Client: The target is a DUF4019 domain-containing protein from Gammaproteobacteria: MKKLILILSLCISSVAWANPMSGSSAAQEWLNIIDAGQYGESWQKAGSFFKSQLSQNKWESILKGIRIPLGKVTSRAELSAKKYSTLPGVPDGKYLVIQFKTEFQNKKSSTETLTLSKNSGQWLPVGYFIN

The starting antibody Fv, numbered sequentially along its heavy (HC) and light (LC) chains, is: VH: DVQLQESGPSLVKPSQTLSLTCSVTGDSVSSYMWSWIRKFPGNRLEYMGYVVFLVPPSYNPSLKSRISITRDTSKNQYYLDLNSVTTEDTATYYCANLFSGYWGQGTLVTVSA VL: DIVLTQSPATLSVTPGNSVSLSCRASQSVSIFLHWYQQKSHESPRLLIKAATSLESGIPSRFSGSGSGTDFTLSINSVETEDFGMYFCQQSYESPTTFGGGTKLEIK

Here is the predicted structure of the unmutated complex.
């Protein structure tokens, strides 16, 4: 009994040390900013290529237009995370495209797609869309 | 004000690729979402797909094996390629931003031998 | 796919009278139902976003109501410029779909 409990504790600790992709953590933190309605801050924390293509004011207007009618997030689960070296219309590099199954107060079945780039040395958001 | 204008051939032969261009003024094709929609004879509208800034494009499942939508931010244009067309692809093709509600004037494409 | 059924297919009206156009969805689309006008040889024009929100520049004689599966576009005191086609569109579920349209014509 004691030895089995200790083995299970060590296995749980070892599994907890297996750190998955930091991109998924960066994605969750960024989405939390948007969920809180802090759309300007979400732009500030996005990658430089995103900022070069889209002004903060335009981004805030877009997010207000899509997030306000949806209401609050009631659940979010990661569906997939796929790495790419190329994406259409952008320089080659390291990209991560994460899809989430997300429920909102006013829409029970949505897919959020978030693209991150590691071109700066850390995963930063460079694209976001809700289906 | 945002303006969209379609351009491309008005006649395409069966089995060929239909290629259309949408030229955008008053907004950037790198902002949010840009779509292609077609209207068949008889007024039925069909959503074809969209491109979104730095997100893989999304297509209507009915077309996904034949359709490609791409963009060129330097020209402020986005494109439709529809492969292996048949006479059933005869329609008026529109580019549109469904988020903002702006549409082009439409271009009739006839698929005929 | 969500099917949008518009009725009637054609609606004849004398200018000055009021009309209502129906759009019914095959399943709930919540408030994510939009209305367009398209006149002959013109691009579609967005009238109403999210069931009830009148777009900027659209005359106040246009209004929208409904949620879920049943939606109505109302035009108070139809003017001659209002004749043409009217379509509903849902953005609740991919792929987005359109209704078959209602033709508003002079009586």
């Amino acid at each position: 009994m004691k030895k089995l409990i200790l083995i299970l504790s060590l296995c749980i600790s070892s599994v907890a040390w297996a750190n998955p992709m930091s991109g998924s953590s960066a994605a969750q933190e960024w989405l939390n900013i948007i969920d809180a309605g802090q759309y300007g801050e979400s732009w500030q924390k996005a990658g430089s290529f995103f900022k070069s293509q889209l002004s903060q004011n335009k981004w805030e207007s877009i997010l207000k237009g899509i997030r306000i009618p949806l209401g609050k997030v009631t659940s979010r689960a990661e569906l997939s995370a796929k790495k790419y070296s190329t994406l259409p219309g952008v320089p080659d590099g390291k990209y991560l495209v994460i899809q989430f199954k997300t429920e909102f107060q006013n829409k029970k079945s949505s897919t959020e797609t978030l693209t991150l780039s590691k071109n700066s040395g850390q995963w930063l958001p460079v694209g976001y869309f809700i289906n | 004000d945002v303006q969209l204008q379609e351009s491309g051939p008005s006649l395409v032969k069966p089995s060929q690729t239909l290629s259309l261009t949408c030229s955008v003024t008053g907004d950037s094709v790198s902002s949010y979402m840009w779509s292609w929609i077609r209207k068949f004879p008889g007024n039925r509208l069909e959503y074809m797909g969209y491109v979104v800034f730095l997100v893989p494009p999304s297509y209507n499942p009915s077309l996904k094996s034949r359709i490609s939508i791409t963009r060129d931010t330097s020209k402020n244009q986005y494109y439709l390629d529809l492969n292996s067309v048949t006479t059933e692809d005869t329609a008026t093709y529109y580019c549109a931003n469904l988020f903002s509600g702006y549409w082009g004037q439409g271009t009739l494409v006839t698929v005929s031998a | 796919d969500i099917v949008l059924t518009q009725s009637p297919a054609t609606l004849s009206v004398t200018p000055g009278n009021s009309v209502s156009l129906s759009c019914r969805a095959s399943q709930s689309v919540s408030i994510f139902l939009h209305w367009y006008q398209q006149k002959s040889h013109e691009s579609p024009r967005l009238l109403i976003k999210a069931a009830t929100s009148l777009e900027s520049g659209i005359p106040s004689r246009f209004s929208g109501s409904g949620s879920g599966t049943d939606f109505t576009l109302s035009i108070n005191s139809v003017e001659t410029e209002d004749f043409g086609m009217y379509f509903c569109q849902q953005s609740y579920e991919s792929p987005t779909t359109f209704g078959g349209g209602t033709k508003l014509e002079i009586k």

Consultant: However plausible they seem, the structures and binding effects here are computed, not measured.

Client: HC S30 touches target Q53, HC V52 meets target F129, and LC Y92 lies against target K107 with a backbone hydrogen bond. With HC S30→A + HC V52→K + LC Y92→S, does the binder hold on differently?

Consultant: Yes, its predicted hold weakens. HC K52 still meets F129, but the Q53 contact fades and K107 keeps only the hydrogen bond. Charge beside an aromatic ring may be unwelcome, though no mutation is isolated.

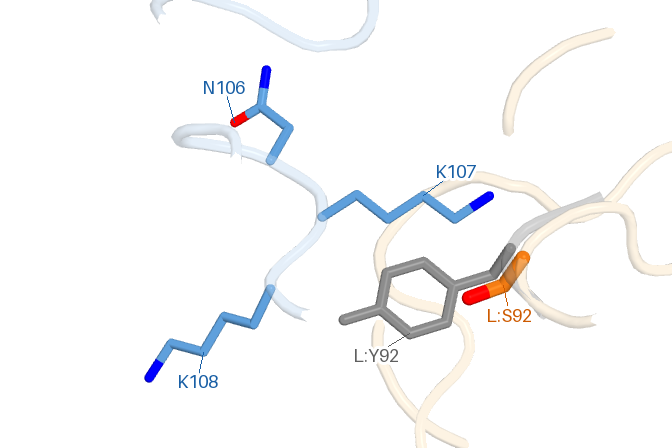
LC Y92→S near target N106, K107 and K108, with the old side chain gray, the new orange and the target blue. The close-ups each come from a single predicted structure, whose polar contacts are dashed; the text goes by what most predictions agree on, which may be fewer bonds.

Client: HC Y32 rests on target I62, I66 and F129. What does HC Y32→R do to affinity?

Consultant: It sharply reduces predicted affinity, and no reliable pose emerges. Arginine probably suits that hydrophobic patch poorly.

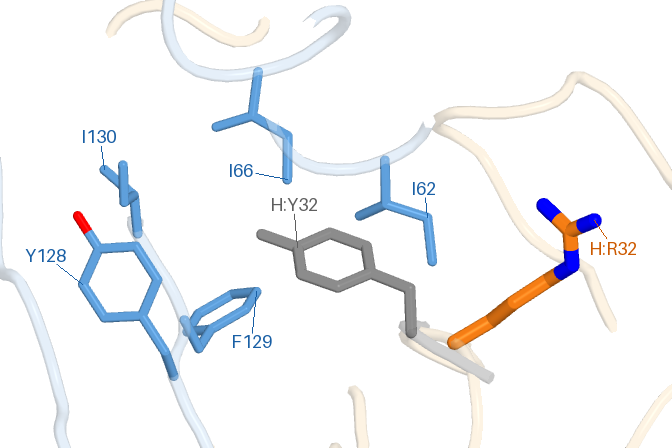
HC Y32→R near target I62, I66 and F129.

Client: HC F53 contacts target F49, F50 and Q53. How would you describe the impact of HC F53→Y?

Consultant: Negligible, most likely. Tyrosine keeps F49 and Q53 but loses F50, so the hydroxyl seems tolerated without helping. The parent stays.

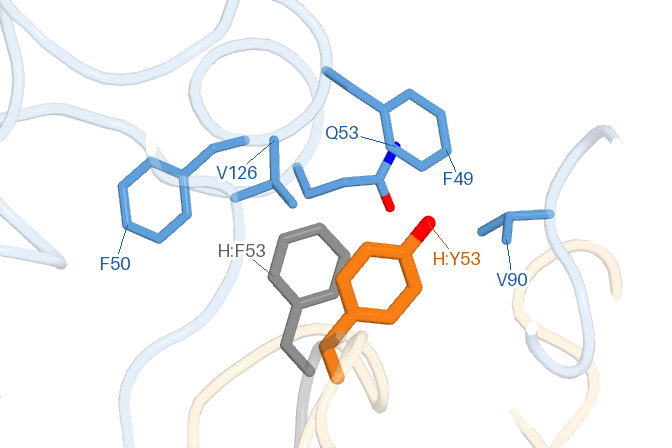
HC F53→Y near target F49, F50 and Q53.

Client: HC S58 has no steady contact, LC S30 hydrogen-bonds to target N106's backbone, and LC F32 touches target P69, L70 and N106. Does HC S58→R + LC S30→G + LC F32→L favour binding?

Consultant: It disfavours predicted binding. Arginine reaches target N131 and leucine trades N106 for K107, while glycine loses the hydrogen bond. Loosening around N106 may explain it.

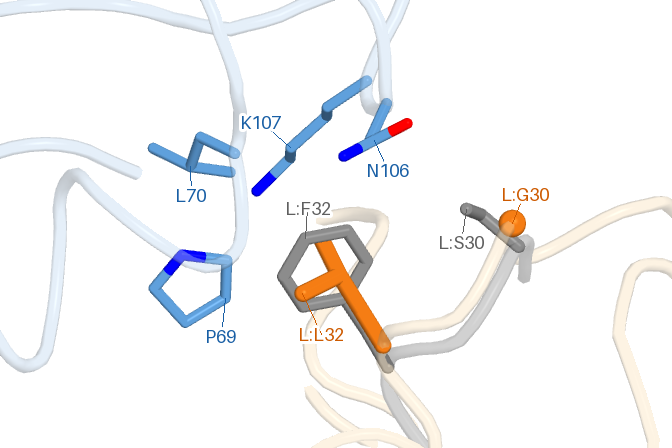
LC F32→L + LC S30→G near target P69, L70, N106 and K107.

Client: HC M33 meets target F129, and HC V55 target T113. HC L54 touches target F49, V90 and V126, with a backbone hydrogen bond to T115. How would HC M33→E + HC L54→F + HC V55→I fare?

Consultant: Likely better, so this becomes the parent. HC E33 keeps F129, HC F54 adds packing against target Y95 and T115, and HC I55 extends to target G127, Y128 and F129. HC P56 also gains target L87. Larger hydrophobic side chains plausibly cover these strands better, but the credit is shared.

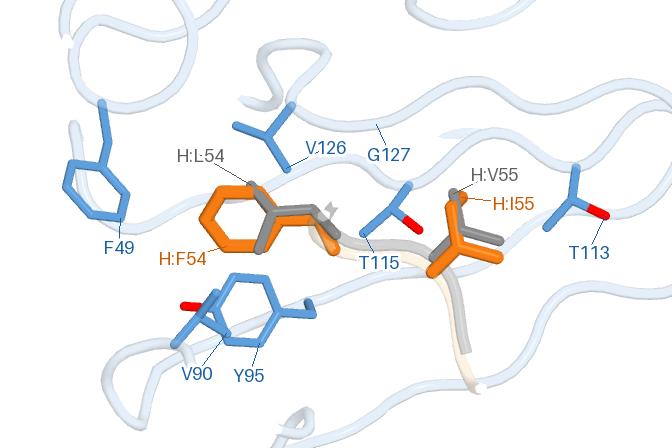
HC L54→F + HC V55→I near target F49, Y95, T113, T115 and G127.

Client: HC S30 now hydrogen-bonds to target Q53, LC S30 to target N106, and HC Y32 covers its hydrophobic patch. Should HC S30→Q + HC Y32→V + LC S30→F keep, gain or lose binding?

Consultant: It is predicted to lose a great deal. The Q53 bond survives, the N106 bond goes, and valine merely grazes target K58 and I62. Other contacts slip too, perhaps because valine leaves the patch unfilled.

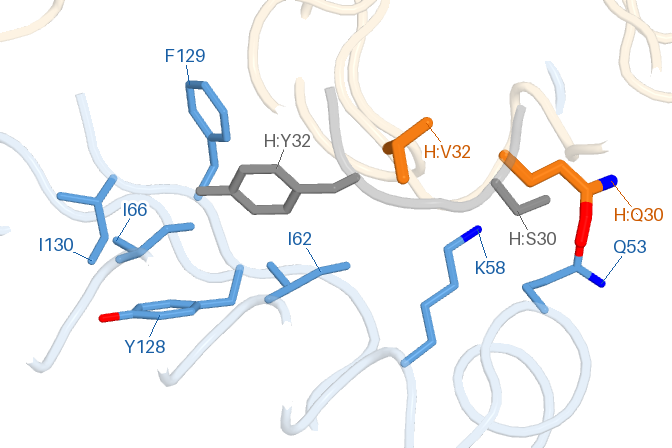
HC Y32→V + HC S30→Q near target Q53, K58, I62 and I66.

Client: HC V52 sits against target F129. Does HC V52→Q change the hold?

Consultant: Yes, the predicted hold is far weaker. Glutamine keeps F129 and hydrogen-bonds to target Y128's backbone, but HC I55 loses Y128. This spot seems to prefer something compact and nonpolar, even over an added bond.

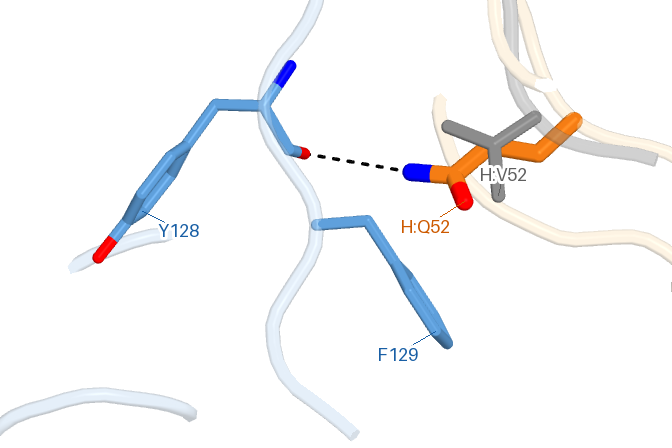
HC V52→Q near target Y128 and F129.

Client: What does HC Y32→L do to affinity, given tyrosine's contacts with target I62, I66 and F129?

Consultant: It greatly reduces it in the prediction. Leucine reaches only I62, suggesting that hydrophobicity cannot replace the ring's reach.

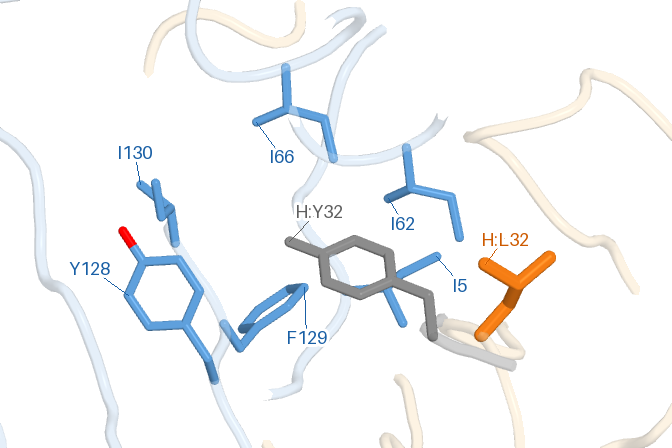
HC Y32→L near target I62, I66 and F129.

Client: LC Y92 has its packing and backbone bond with target K107. What is the impact of LC Y92→G?

Consultant: Positive, most likely, and this is the new parent. Glycine only brushes target K107 and S109, yet HC F53 and HC F54 gain target F50, and HC P56 gains target Y84. Local contacts don't explain the gain; perhaps the heavy chain settles better.

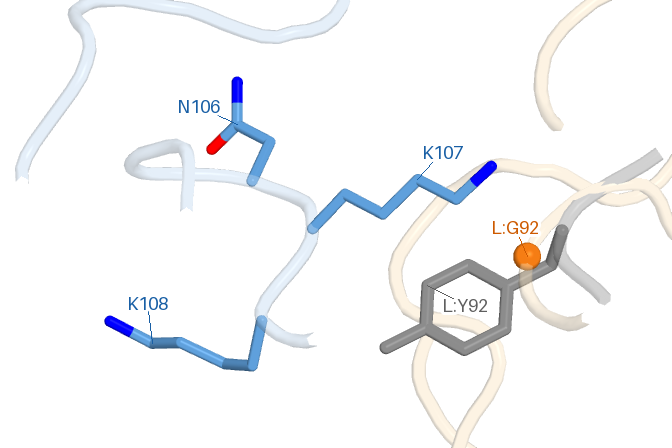
LC Y92→G near target N106, K107 and K108.

Client: HC S30 now grazes target Q53 and L54, HC Y32 spans its patch, and HC E33 meets target F129. Does HC S30→K + HC Y32→M + HC E33→M favour binding?

Consultant: It strongly disfavours predicted binding. Lysine hydrogen-bonds to Q53 and HC M33 keeps F129, but HC M32 touches only target I62, and HC I55 loses target Y128 and F129. The missing ring is a likely contributor.

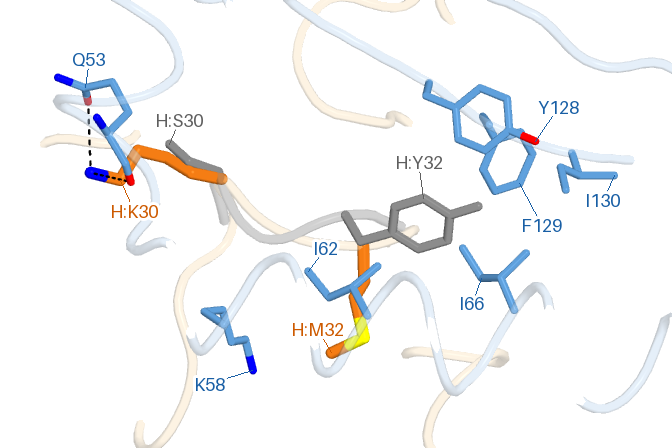
HC Y32→M + HC S30→K near target Q53, I62, I66 and F129.

Client: HC Y32 and HC V52 share target F129, and LC S91 has a backbone hydrogen bond with target K107. How would HC Y32→R + HC V52→K + LC S91→H fare?

Consultant: Likely far worse than the parent, with no dependable pose. The arginine alone was already damaging, so the others cannot be judged.

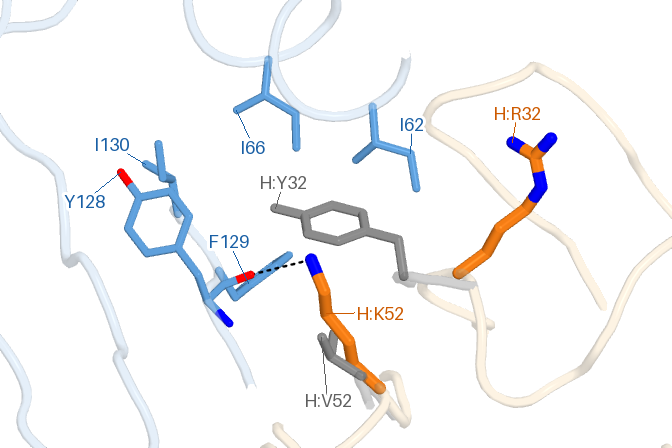
HC Y32→R + HC V52→K near target I62, I66 and F129.

Client: HC D27 forms a salt bridge with target K58, HC P57 touches target P88, and LC S91 bonds to target K107. Should HC D27→Y + HC P57→Y + LC S91→E keep, gain or lose binding?

Consultant: A large loss is expected. All keep their partners, but the salt bridge becomes mere packing. Losing that charge pair, or proline's rigidity, could be responsible.

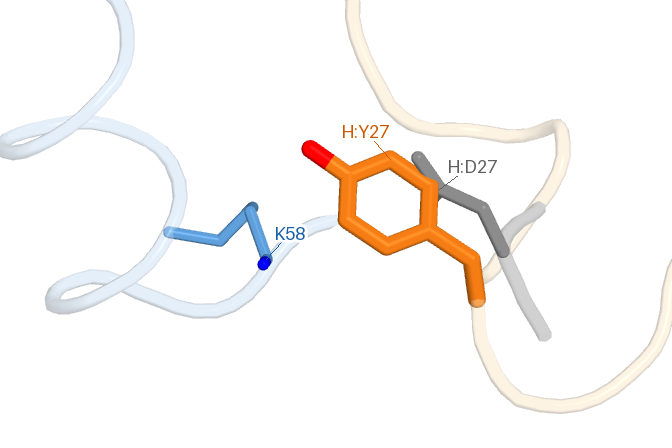
HC D27→Y near target K58.

Client: With HC Y32→D replacing the ring on target I62, I66 and F129, does the hold change?

Consultant: Yes, it is predicted to weaken greatly. Aspartate scarcely reaches I62, and HC F53 and HC F54 lose target F50. It is probably too short and too polar.

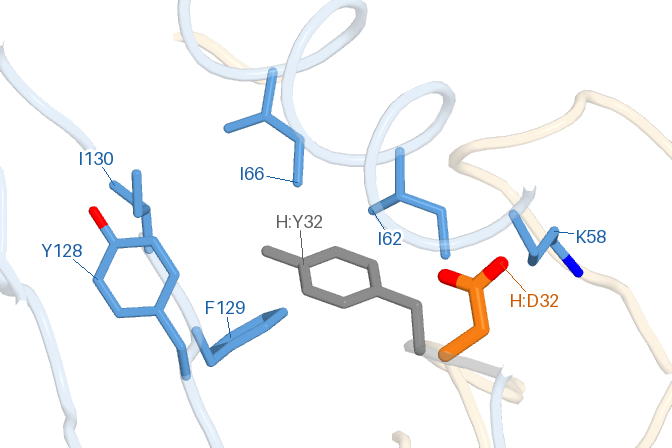
HC Y32→D near target I62, I66 and F129.

Client: HC D27 pairs with target K58, HC Y32 covers its patch, and HC I55 lies along target T113 and G127 to F129. What does HC D27→Y + HC Y32→F + HC I55→L do to affinity?

Consultant: Predicted affinity falls steeply. Without a trustworthy pose, contacts cannot explain why, although both mutants with HC D27→Y have fared poorly.

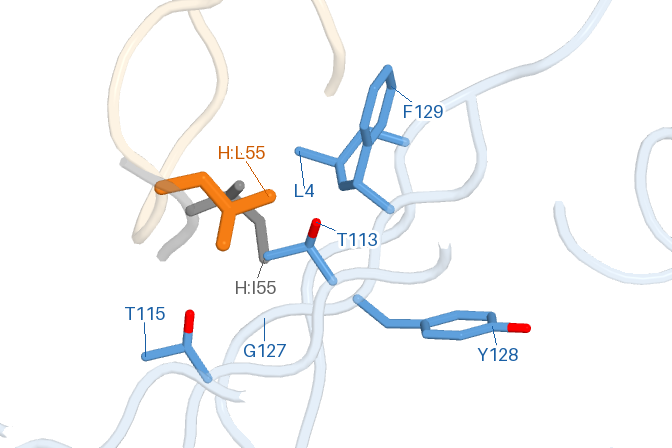
HC I55→L near target T113, G127, Y128 and F129.

Client: HC S30 lightly touches target Q53 and L54. What is the impact of HC S30→T?

Consultant: Most likely positive, making it the parent. Threonine hydrogen-bonds to Q53's backbone, HC Y32 gains a hydrogen bond to target I130's backbone, and HC F53 reaches target L54. The branched side chain may steady the loop.

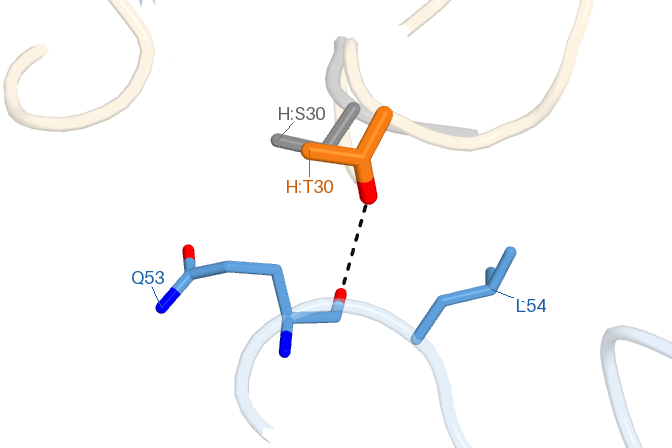
HC S30→T near target Q53 and L54.

Client: HC Y32 now has both its patch and that bond to target I130. Does HC Y32→F favour binding?

Consultant: It disfavours predicted binding, though less severely than the nonaromatic replacements. Phenylalanine keeps target I62, I66 and F129 but cannot make the bond, and HC F53 loses target L54. Ring and hydroxyl both appear to matter.

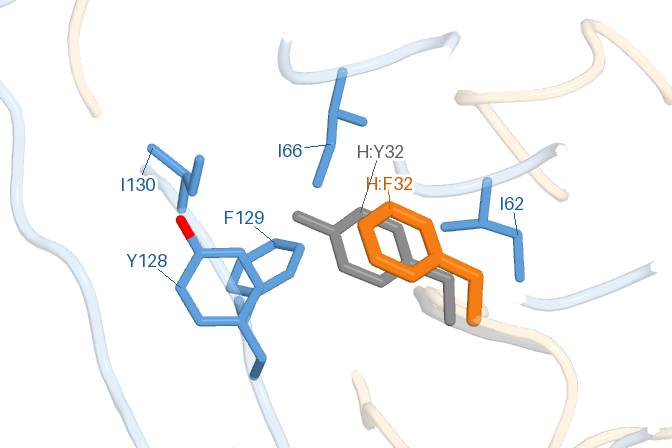
HC Y32→F near target I62, I66, F129 and I130.

Client: Which design is best overall, and what does this target want?

Consultant: The best carries HC S30→T + HC M33→E + HC L54→F + HC V55→I + LC Y92→G, and is predicted to bind far better than the start: VH: DVQLQESGPSLVKPSQTLSLTCSVTGDSVTSYEWSWIRKFPGNRLEYMGYVVFFIPPSYNPSLKSRISITRDTSKNQYYLDLNSVTTEDTATYYCANLFSGYWGQGTLVTVSA VL: DIVLTQSPATLSVTPGNSVSLSCRASQSVSIFLHWYQQKSHESPRLLIKAATSLESGIPSRFSGSGSGTDFTLSINSVETEDFGMYFCQQSGESPTTFGGGTKLEIK

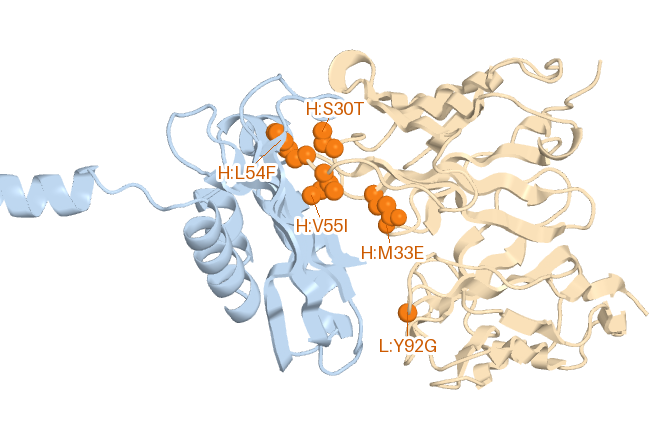
The final complex, target pale blue and binder pale orange, with changed side chains as orange spheres.

Consultant: The predictions favour tyrosine at HC 32, covering target I62, I66 and F129 and bonding to I130, with compact valine at HC 52. They favour aromatics at HC 53 and 54 around target F49 and F50, and isoleucine at HC 55 along the strands, though the gains at 54 and 55 came together with HC E33. Threonine suits HC 30, and glycine LC 92.

On less direct evidence, they favour keeping HC D27 against target K58, and LC S30 and LC F32 around target N106. They argue most clearly against charged or nonaromatic residues at HC 32, and against a long polar side chain at HC 52.